The target was a flavodoxin-like fold domain-containing protein from Bacteroidales.

Target sequence: METTKAYTGFKDKNGERIKHLIVLAHPDPKSLSVAYKDEIVQLTEDTNNEVVVRDLYNLGFHPVLSMQDFGALRKGEIPDDIKLEQDYIRCADLITFIYPIWWTGMPAIMKGYIDRVFSRGFAYEITGLGELKKLLEGKKIIILNNFGMPFEEYEKNGMLEAMKKTSDVGIFEFCGMQIEAHHFFGHIDASSKEERSAHVKMLSYLYEKFLPAH

Starting minibinder sequence: MLTEKQIENLAKKEAAKTFKKALKKLPKGASKEAIDRLEQEIPGMFLPAYKKIMKEDEARNKKKK

A model of the two together, with the target as the first chain:
Amino acid sequence: METTKAYTGFKDKNGERIKHLIVLAHPDPKSLSVAYKDEIVQLTEDTNNEVVVRDLYNLGFHPVLSMQDFGALRKGEIPDDIKLEQDYIRCADLITFIYPIWWTGMPAIMKGYIDRVFSRGFAYEITGLGELKKLLEGKKIIILNNFGMPFEEYEKNGMLEAMKKTSDVGIFEFCGMQIEAHHFFGHIDASSKEERSAHVKMLSYLYEKFLPAH
Amino acid sequence: MLTEKQIENLAKKEAAKTFKKALKKLPKGASKEAIDRLEQEIPGMFLPAYKKIMKEDEARNKKKK
Repeated sequence: METTKAYTGFKDKNGERIKHLIVLAHPDPKSLSVAYKDEIVQLTEDTNNEVVVRDLYNLGFHPVLSMQDFGALRKGEIPDDIKLEQDYIRCADLITFIYPIWWTGMPAIMKGYIDRVFSRGFAYEITGLGELKKLLEGKKIIILNNFGMPFEEYEKNGMLEAMKKTSDVGIFEFCGMQIEAHHFFGHIDASSKEERSAHVKMLSYLYEKFLPAH
Repeated sequence: MLTEKQIENLAKKEAAKTFKKALKKLPKGASKEAIDRLEQEIPGMFLPAYKKIMKEDEARNKKKK
């Protein structure tokens, strides 16, 4: 079924489903990040809600904000690949971002997604008086990060707080998005059945209030 | 032997206790932002509680065998 918008055809009062957008950035299909994505897709579908996955690595998403992008945007023209991602965000009721922490931040492809997709006029605006308008107010988001460094070390040295200030405050809340949870999962034995079960139950607990059964 | 649902419910109770203790440690007059940040961390309180309860149940059941 071809659609010009994700989730088109669902606009009556009865049968409204949650439109869940998952933006994933991990190069390894065997990673815990991908396993989390698979489980969250299953949770969304089990409740008869809609899910769309934007797997940035598999899509080959181009992460470099170029002078061509600037030129188009100045003319009020939105490059097709950016417009497509903006349409998914615009339609979504819930957005889950899944990415590893590399060098205390987003991997390049996820940061490139932010740089290109969260454009002025879509995600934020500056008024003629220099005031910030937050154009993504009301968007509920969940942020899931994995990293290899011990979580306790980052917590003790203030690095975890610094990372949240740059992403949560400086990007998502700057645009008006409402962060419902931000969960970090470091030092995980993903091969353990007990570990996987615990993480599955945690995800079920986290999403139960956002994915009502239909 | 505890069911998965029983372990889950116990983990929810433990996470609520952990959150309540953490909330009491905030300075008096803590901002709504500070409370919201703490609420965003609740999944990280559930996970270790779930793992601990599961391991303790396994240990009890092995001693019965």

All structures and changes in binding were predicted by computer, not measured at the bench.

In round 1, the binder mutations P43L and E58H were predicted to disfavor binding strongly. In the parent, meaning the best design so far, P43 on helix 2 had nestled against target H183, M202 and L206, while binder E58 lay near the like-charged target E194. The variant could not be placed reliably on the target. Removing a repulsion should help, so the bulkier leucine was the likelier cause.

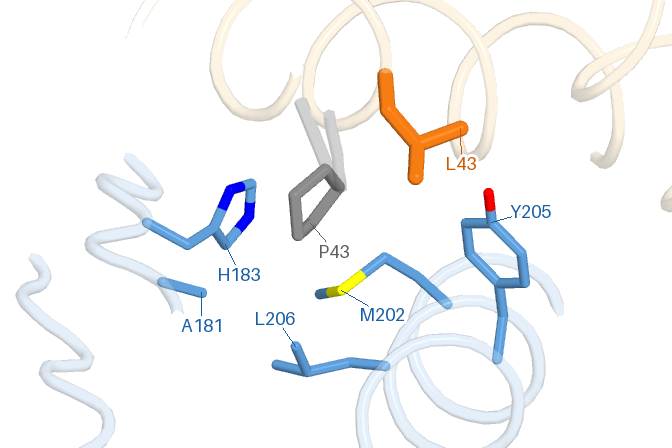
P43L laid onto the parent's pose near target H183, M202 and L206, with the old side chain gray, the new one orange and target residues blue. Dashes in these pictures mark polar contacts in a single prediction; a bond that most other predictions lack is treated as absent in the text.

After A34E and M54Q in round 2, predicted binding was greatly reduced, and no dependable complex emerged. On helix 2, A34 had made no lasting contact, whereas M54 had rested against target E194. Glutamine may have been too polar to replace that packing, although the new charge at 34 could also have mattered.

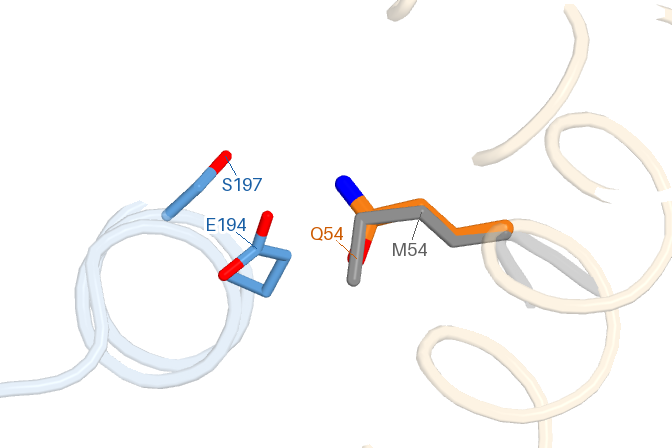
M54Q laid onto the parent's pose beside target E194 and S197.

Round 3 introduced K12I and M54R, and predicted affinity worsened sharply. From helix 1, K12 had lain against target Y205 and formed a salt bridge with target E208, a pairing isoleucine cannot make. Arginine at 54 might in principle have paired with target E194, but there was no trustworthy bound structure to show it.

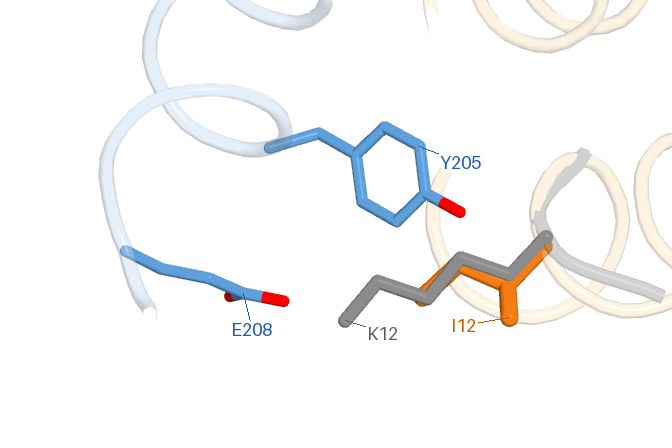
K12I laid onto the parent's pose beside target Y205 and E208.

In round 4, modelling suggested that E4A, E8D and F46E severely hindered recognition of the target, leaving the binder's position uncertain. Binder E4 had formed a salt bridge with target K201, and binder F46 had covered target K201, M202 and Y205. Alanine cannot keep that bridge, and a carboxylate at 46 probably suited the methionine, aromatic ring and lysine stem poorly.

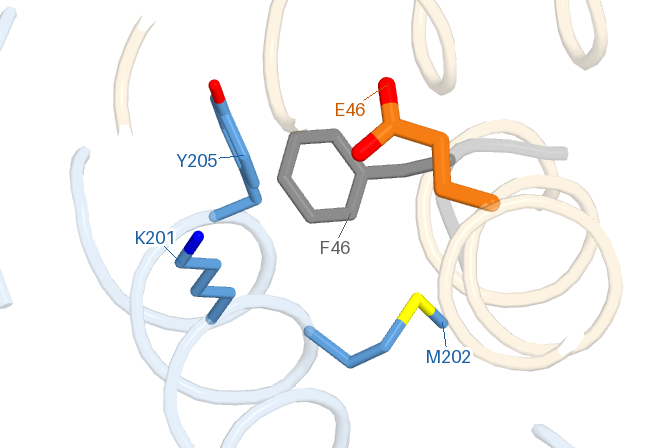
F46E with target K201, M202 and Y205.

Applied to the parent in round 5, I42F, F46I and Y50D heavily disfavored binding in the prediction. Along helix 2, I42 had touched target Y205, F46 had shared that residue, and Y50 had lain over target A198 and K201. No convincing complex remained. Losing the rings at 46 and 50 while enlarging 42 plausibly spoiled the fit of this hydrophobic stripe.

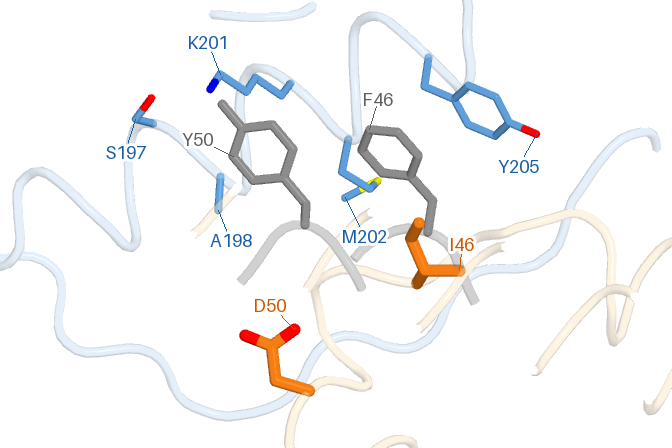
F46I and Y50D with target A198, K201, M202 and Y205.

Following D36R, I42M and F46Y in round 6, predicted binding improved, and the variant became the parent. Binder M42 kept the contact with target Y205, and binder Y46 covered the same residues as phenylalanine had. Binder R36 grazed target I179, where aspartate had lacked a steady partner. Elsewhere, binder E8 exchanged its proximity to the like-charged target E208 for packing and a salt bridge with target K201, and binder P43 reached target A181. Flexible methionine may have let the helices settle better, but no mutation was isolated.

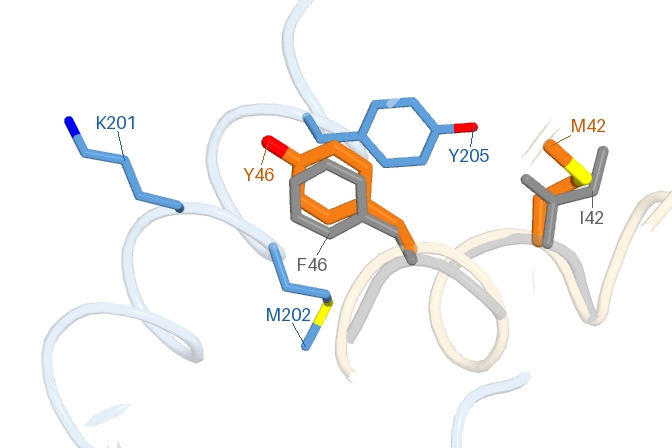
F46Y and I42M with target K201, M202 and Y205.

Round 7 brought the reversion Y46F together with P48A, and predicted affinity improved. Both were carried forward. Either ring at 46 met target K201, M202 and Y205, and neither residue at 48 held a steady contact. Binder E8 lost its hold on target K201, and binder P43 lost target H183, so the contacts did not explain the gain. Alanine may have regularized helix 2, since proline lacks the amide hydrogen used in helical hydrogen bonds.

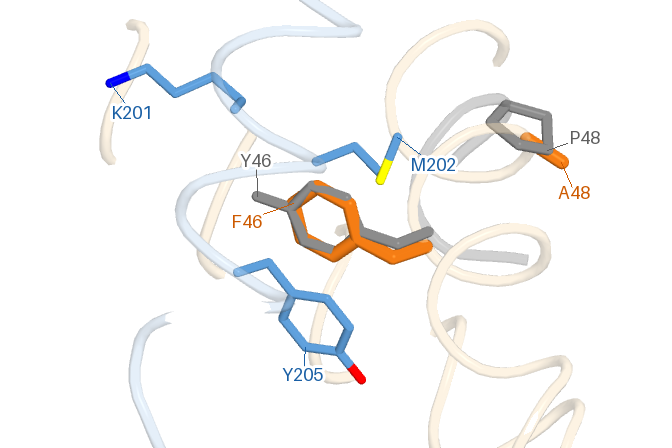
Y46F and P48A with target K201, M202 and Y205.

The calculations for round 8 indicated that P43Y and F46L greatly hindered recognition, with no well-defined binding mode. Binder P43 had fitted against target A181, M202 and L206, where tyrosine was probably too large. Leucine at 46 also offered less flat surface to target K201, M202 and Y205.

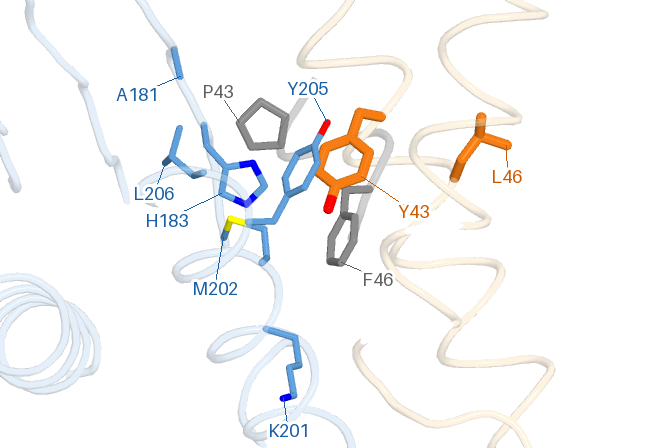
P43Y and F46L laid onto the parent's pose near target A181, K201, M202, Y205 and L206.

In round 9, E8A, R36H and Y50W were predicted to disfavor binding. Binder A8 lost the glutamate's faint contact with target K201. Binder H36 formed a hydrogen bond to the backbone of target I179, whereas arginine had only brushed target Q178, and binder W50 retained target A198 and K201. These contacts gave no clear reason for the decline, though the larger ring or the lost charge near target K201 may have contributed.

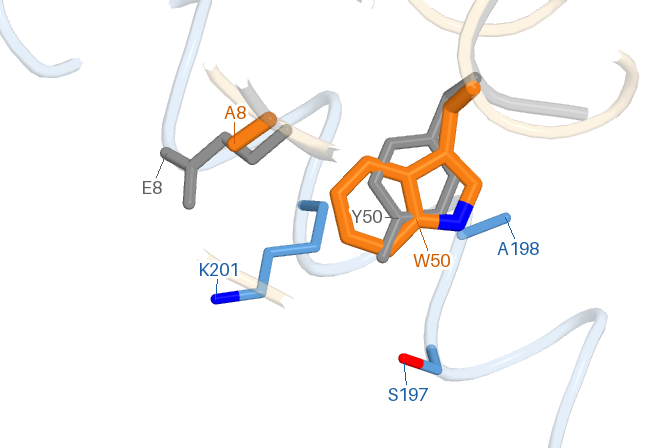
Y50W and E8A with target S197, A198 and K201.

With L47Y, Y50N and K51N in round 10, computed binding fell steeply. Binder Y47 preserved leucine's packing against target A198, H199 and M202 and added a hydrogen bond to that histidine. However, binder N50 scarcely reached target A198 and K201, and binder N51 merely skimmed target A198, giving up lysine's salt bridges to target D189 and E195. The losses at the two short asparagines apparently outweighed the new bond.

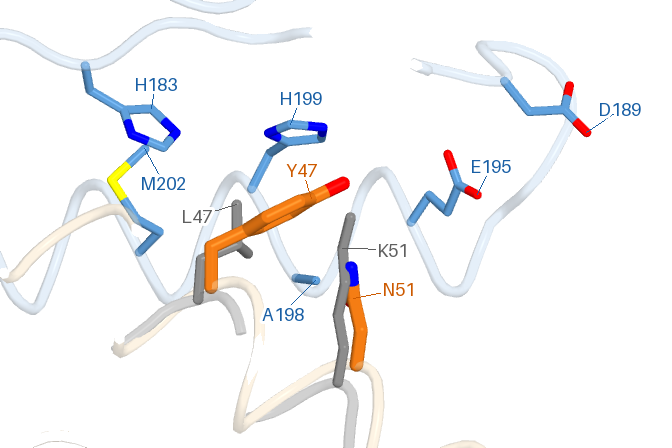
L47Y and K51N with target D189, E195, A198, H199 and M202.

Round 11 tested R36Y and L47K, and expected affinity worsened drastically, with no reliable placement of the binder. Its R36 had been marginal, just reaching target Q178, but its L47 had sat against target A198, H199 and M202. The cost of burying a lysine charge there seemed the more probable explanation.

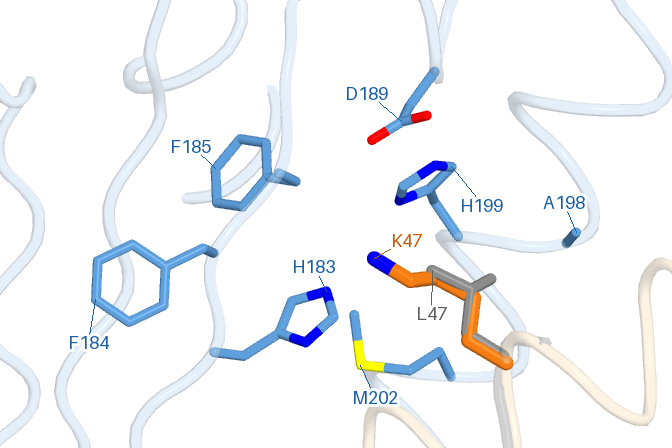
L47K laid onto the parent's pose near target H183, A198, H199 and M202.

Modelling in round 12 suggested that P43A, L47F and K51Y left recognition about the same, so the parent was retained. Binder A43 kept target M202 and L206 but lost A181, while binder F47 added target I188 to leucine's contacts. Binder Y51 traded the salt bridges for packing against target E194, E195 and A198. The added surface may have balanced the losses.

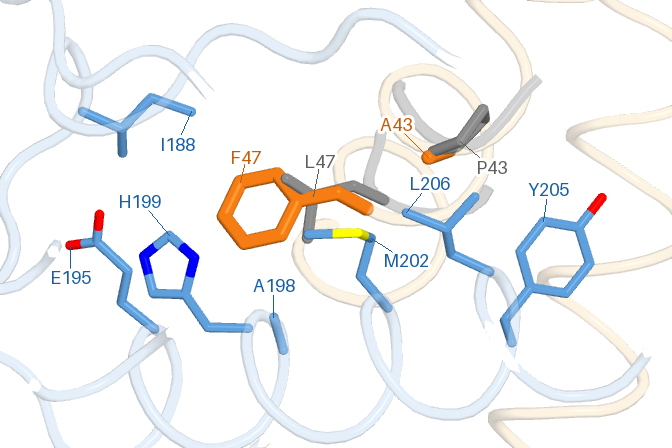
L47F and P43A with target I188, A198, H199, M202 and L206.

Applied to the parent in round 13, L47I and K51R were predicted to favor binding, and both were kept. Binder I47 preserved the contacts with target A198, H199 and M202. Binder R51 bridged to target E195, no longer to D189, and leaned on target I188. The salt bridge with target K201 passed from binder E4 to E8, and binder P43 regained target H183. Arginine's reach and isoleucine's branching may each have refined the fit, but their effects could not be separated.

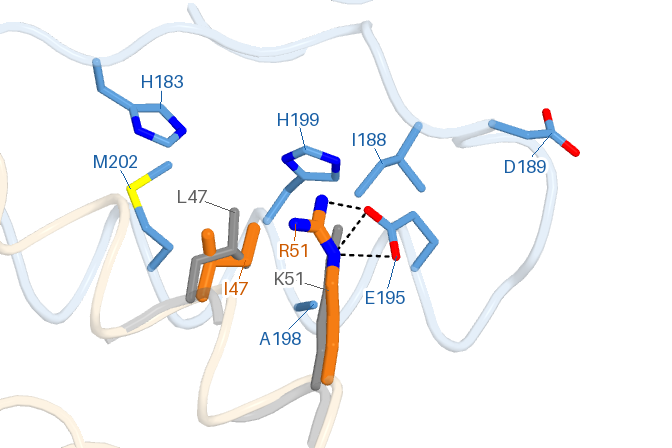
L47I and K51R with target I188, D189, E195, A198, H199 and M202.

After K12E and Y50F in round 14, predicted binding was much reduced, and the bound arrangement became uncertain. Binder K12 had paired with target E208, so reversing its charge probably turned attraction into repulsion. Phenylalanine kept the ring that had met target A198 and K201, although a role for the missing hydroxyl could not be excluded.

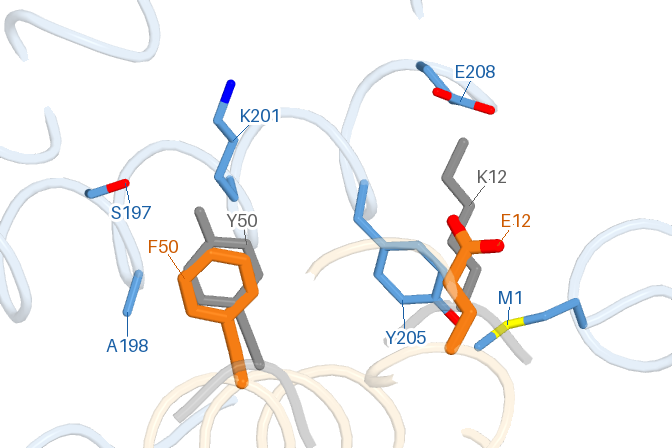
Y50F and K12E with target A198, K201, Y205 and E208.

Round 15 combined R37F, F46L and E58D, and modelled affinity dropped severely, leaving no credible complex. On helix 2, R37 had formed a salt bridge with target E173, which phenylalanine cannot supply. Leucine again removed the ring at 46, while aspartate preserved the negative charge that had lain near target E194. Either of the first two mutations could have accounted for the loss.

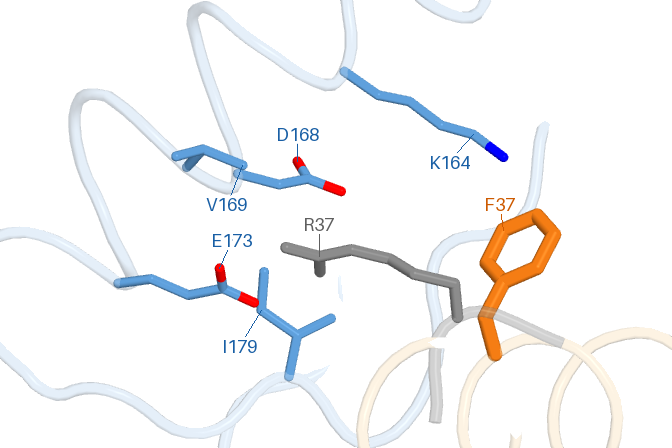
R37F laid onto the parent's pose near target K164, D168, E173 and I179.

In round 16, the prediction was that G44K, I47N and E58R greatly hindered recognition. Binder G44 had only grazed target H183, and lysine there gained a salt bridge with target E155. Binder R58 turned the like-charge approach to target E194 into another. Yet binder N47 kept only target M202, binder P43 lost target A181 and H183, and binder Q40 lost its backbone hydrogen bond with target H182. New peripheral charge pairs seemingly could not compensate for a loosened center.

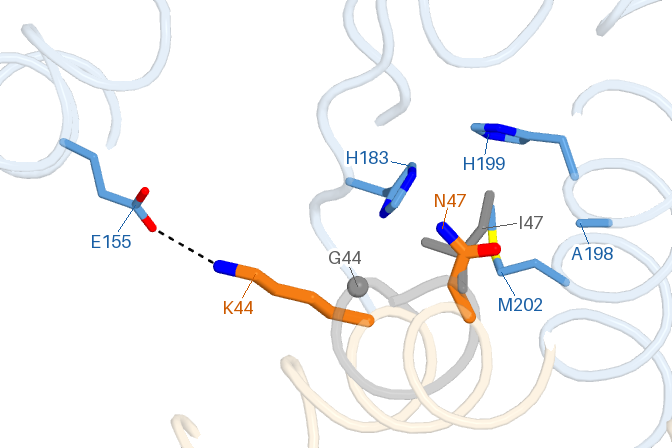
I47N and G44K with target E155, H183, A198, H199 and M202.

The best design overall came from round 13. It carried D36R, I42M, L47I, P48A and K51R, and was predicted to bind far better than the start, with a confidently modelled interface.

Final sequence: MLTEKQIENLAKKEAAKTFKKALKKLPKGASKEAIRRLEQEMPGMFIAAYRKIMKEDEARNKKKK

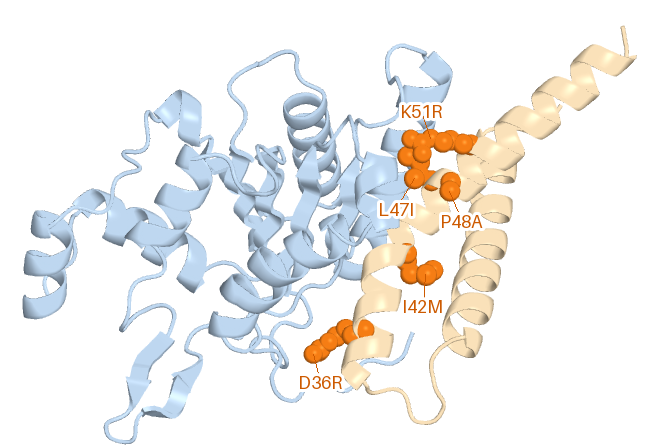
The final complex, with the target pale blue, the binder pale orange and side chains that differ from the start as orange spheres.

The predictions favored a hydrophobic stripe on binder helix 2, laid against the target helix bearing A198, K201, M202 and Y205. Because mutations always came in groups, the preference at each position remained an inference. The stripe did best with methionine at 42, a small residue such as proline at 43, an aromatic ring at 46, a hydrophobe such as isoleucine at 47, tyrosine at 50 and methionine at 54, with alanine at the non-contacting position 48.

Around the stripe, the favored design kept binder Q40 hydrogen-bonded to the target backbone at I179 and H182. It also matched charges, with binder K12, R37 and R51 facing target E208, E173 and E195, and binder E8 and E41 facing target K201 and K164. The predictions went against variants with bulk at 43, no ring at 46, charged or small polar residues at 46, 47 or 50, or no positive charge at 12 or 37. Extra hydrogen bonds and salt bridges did not rescue designs that gave up central packing.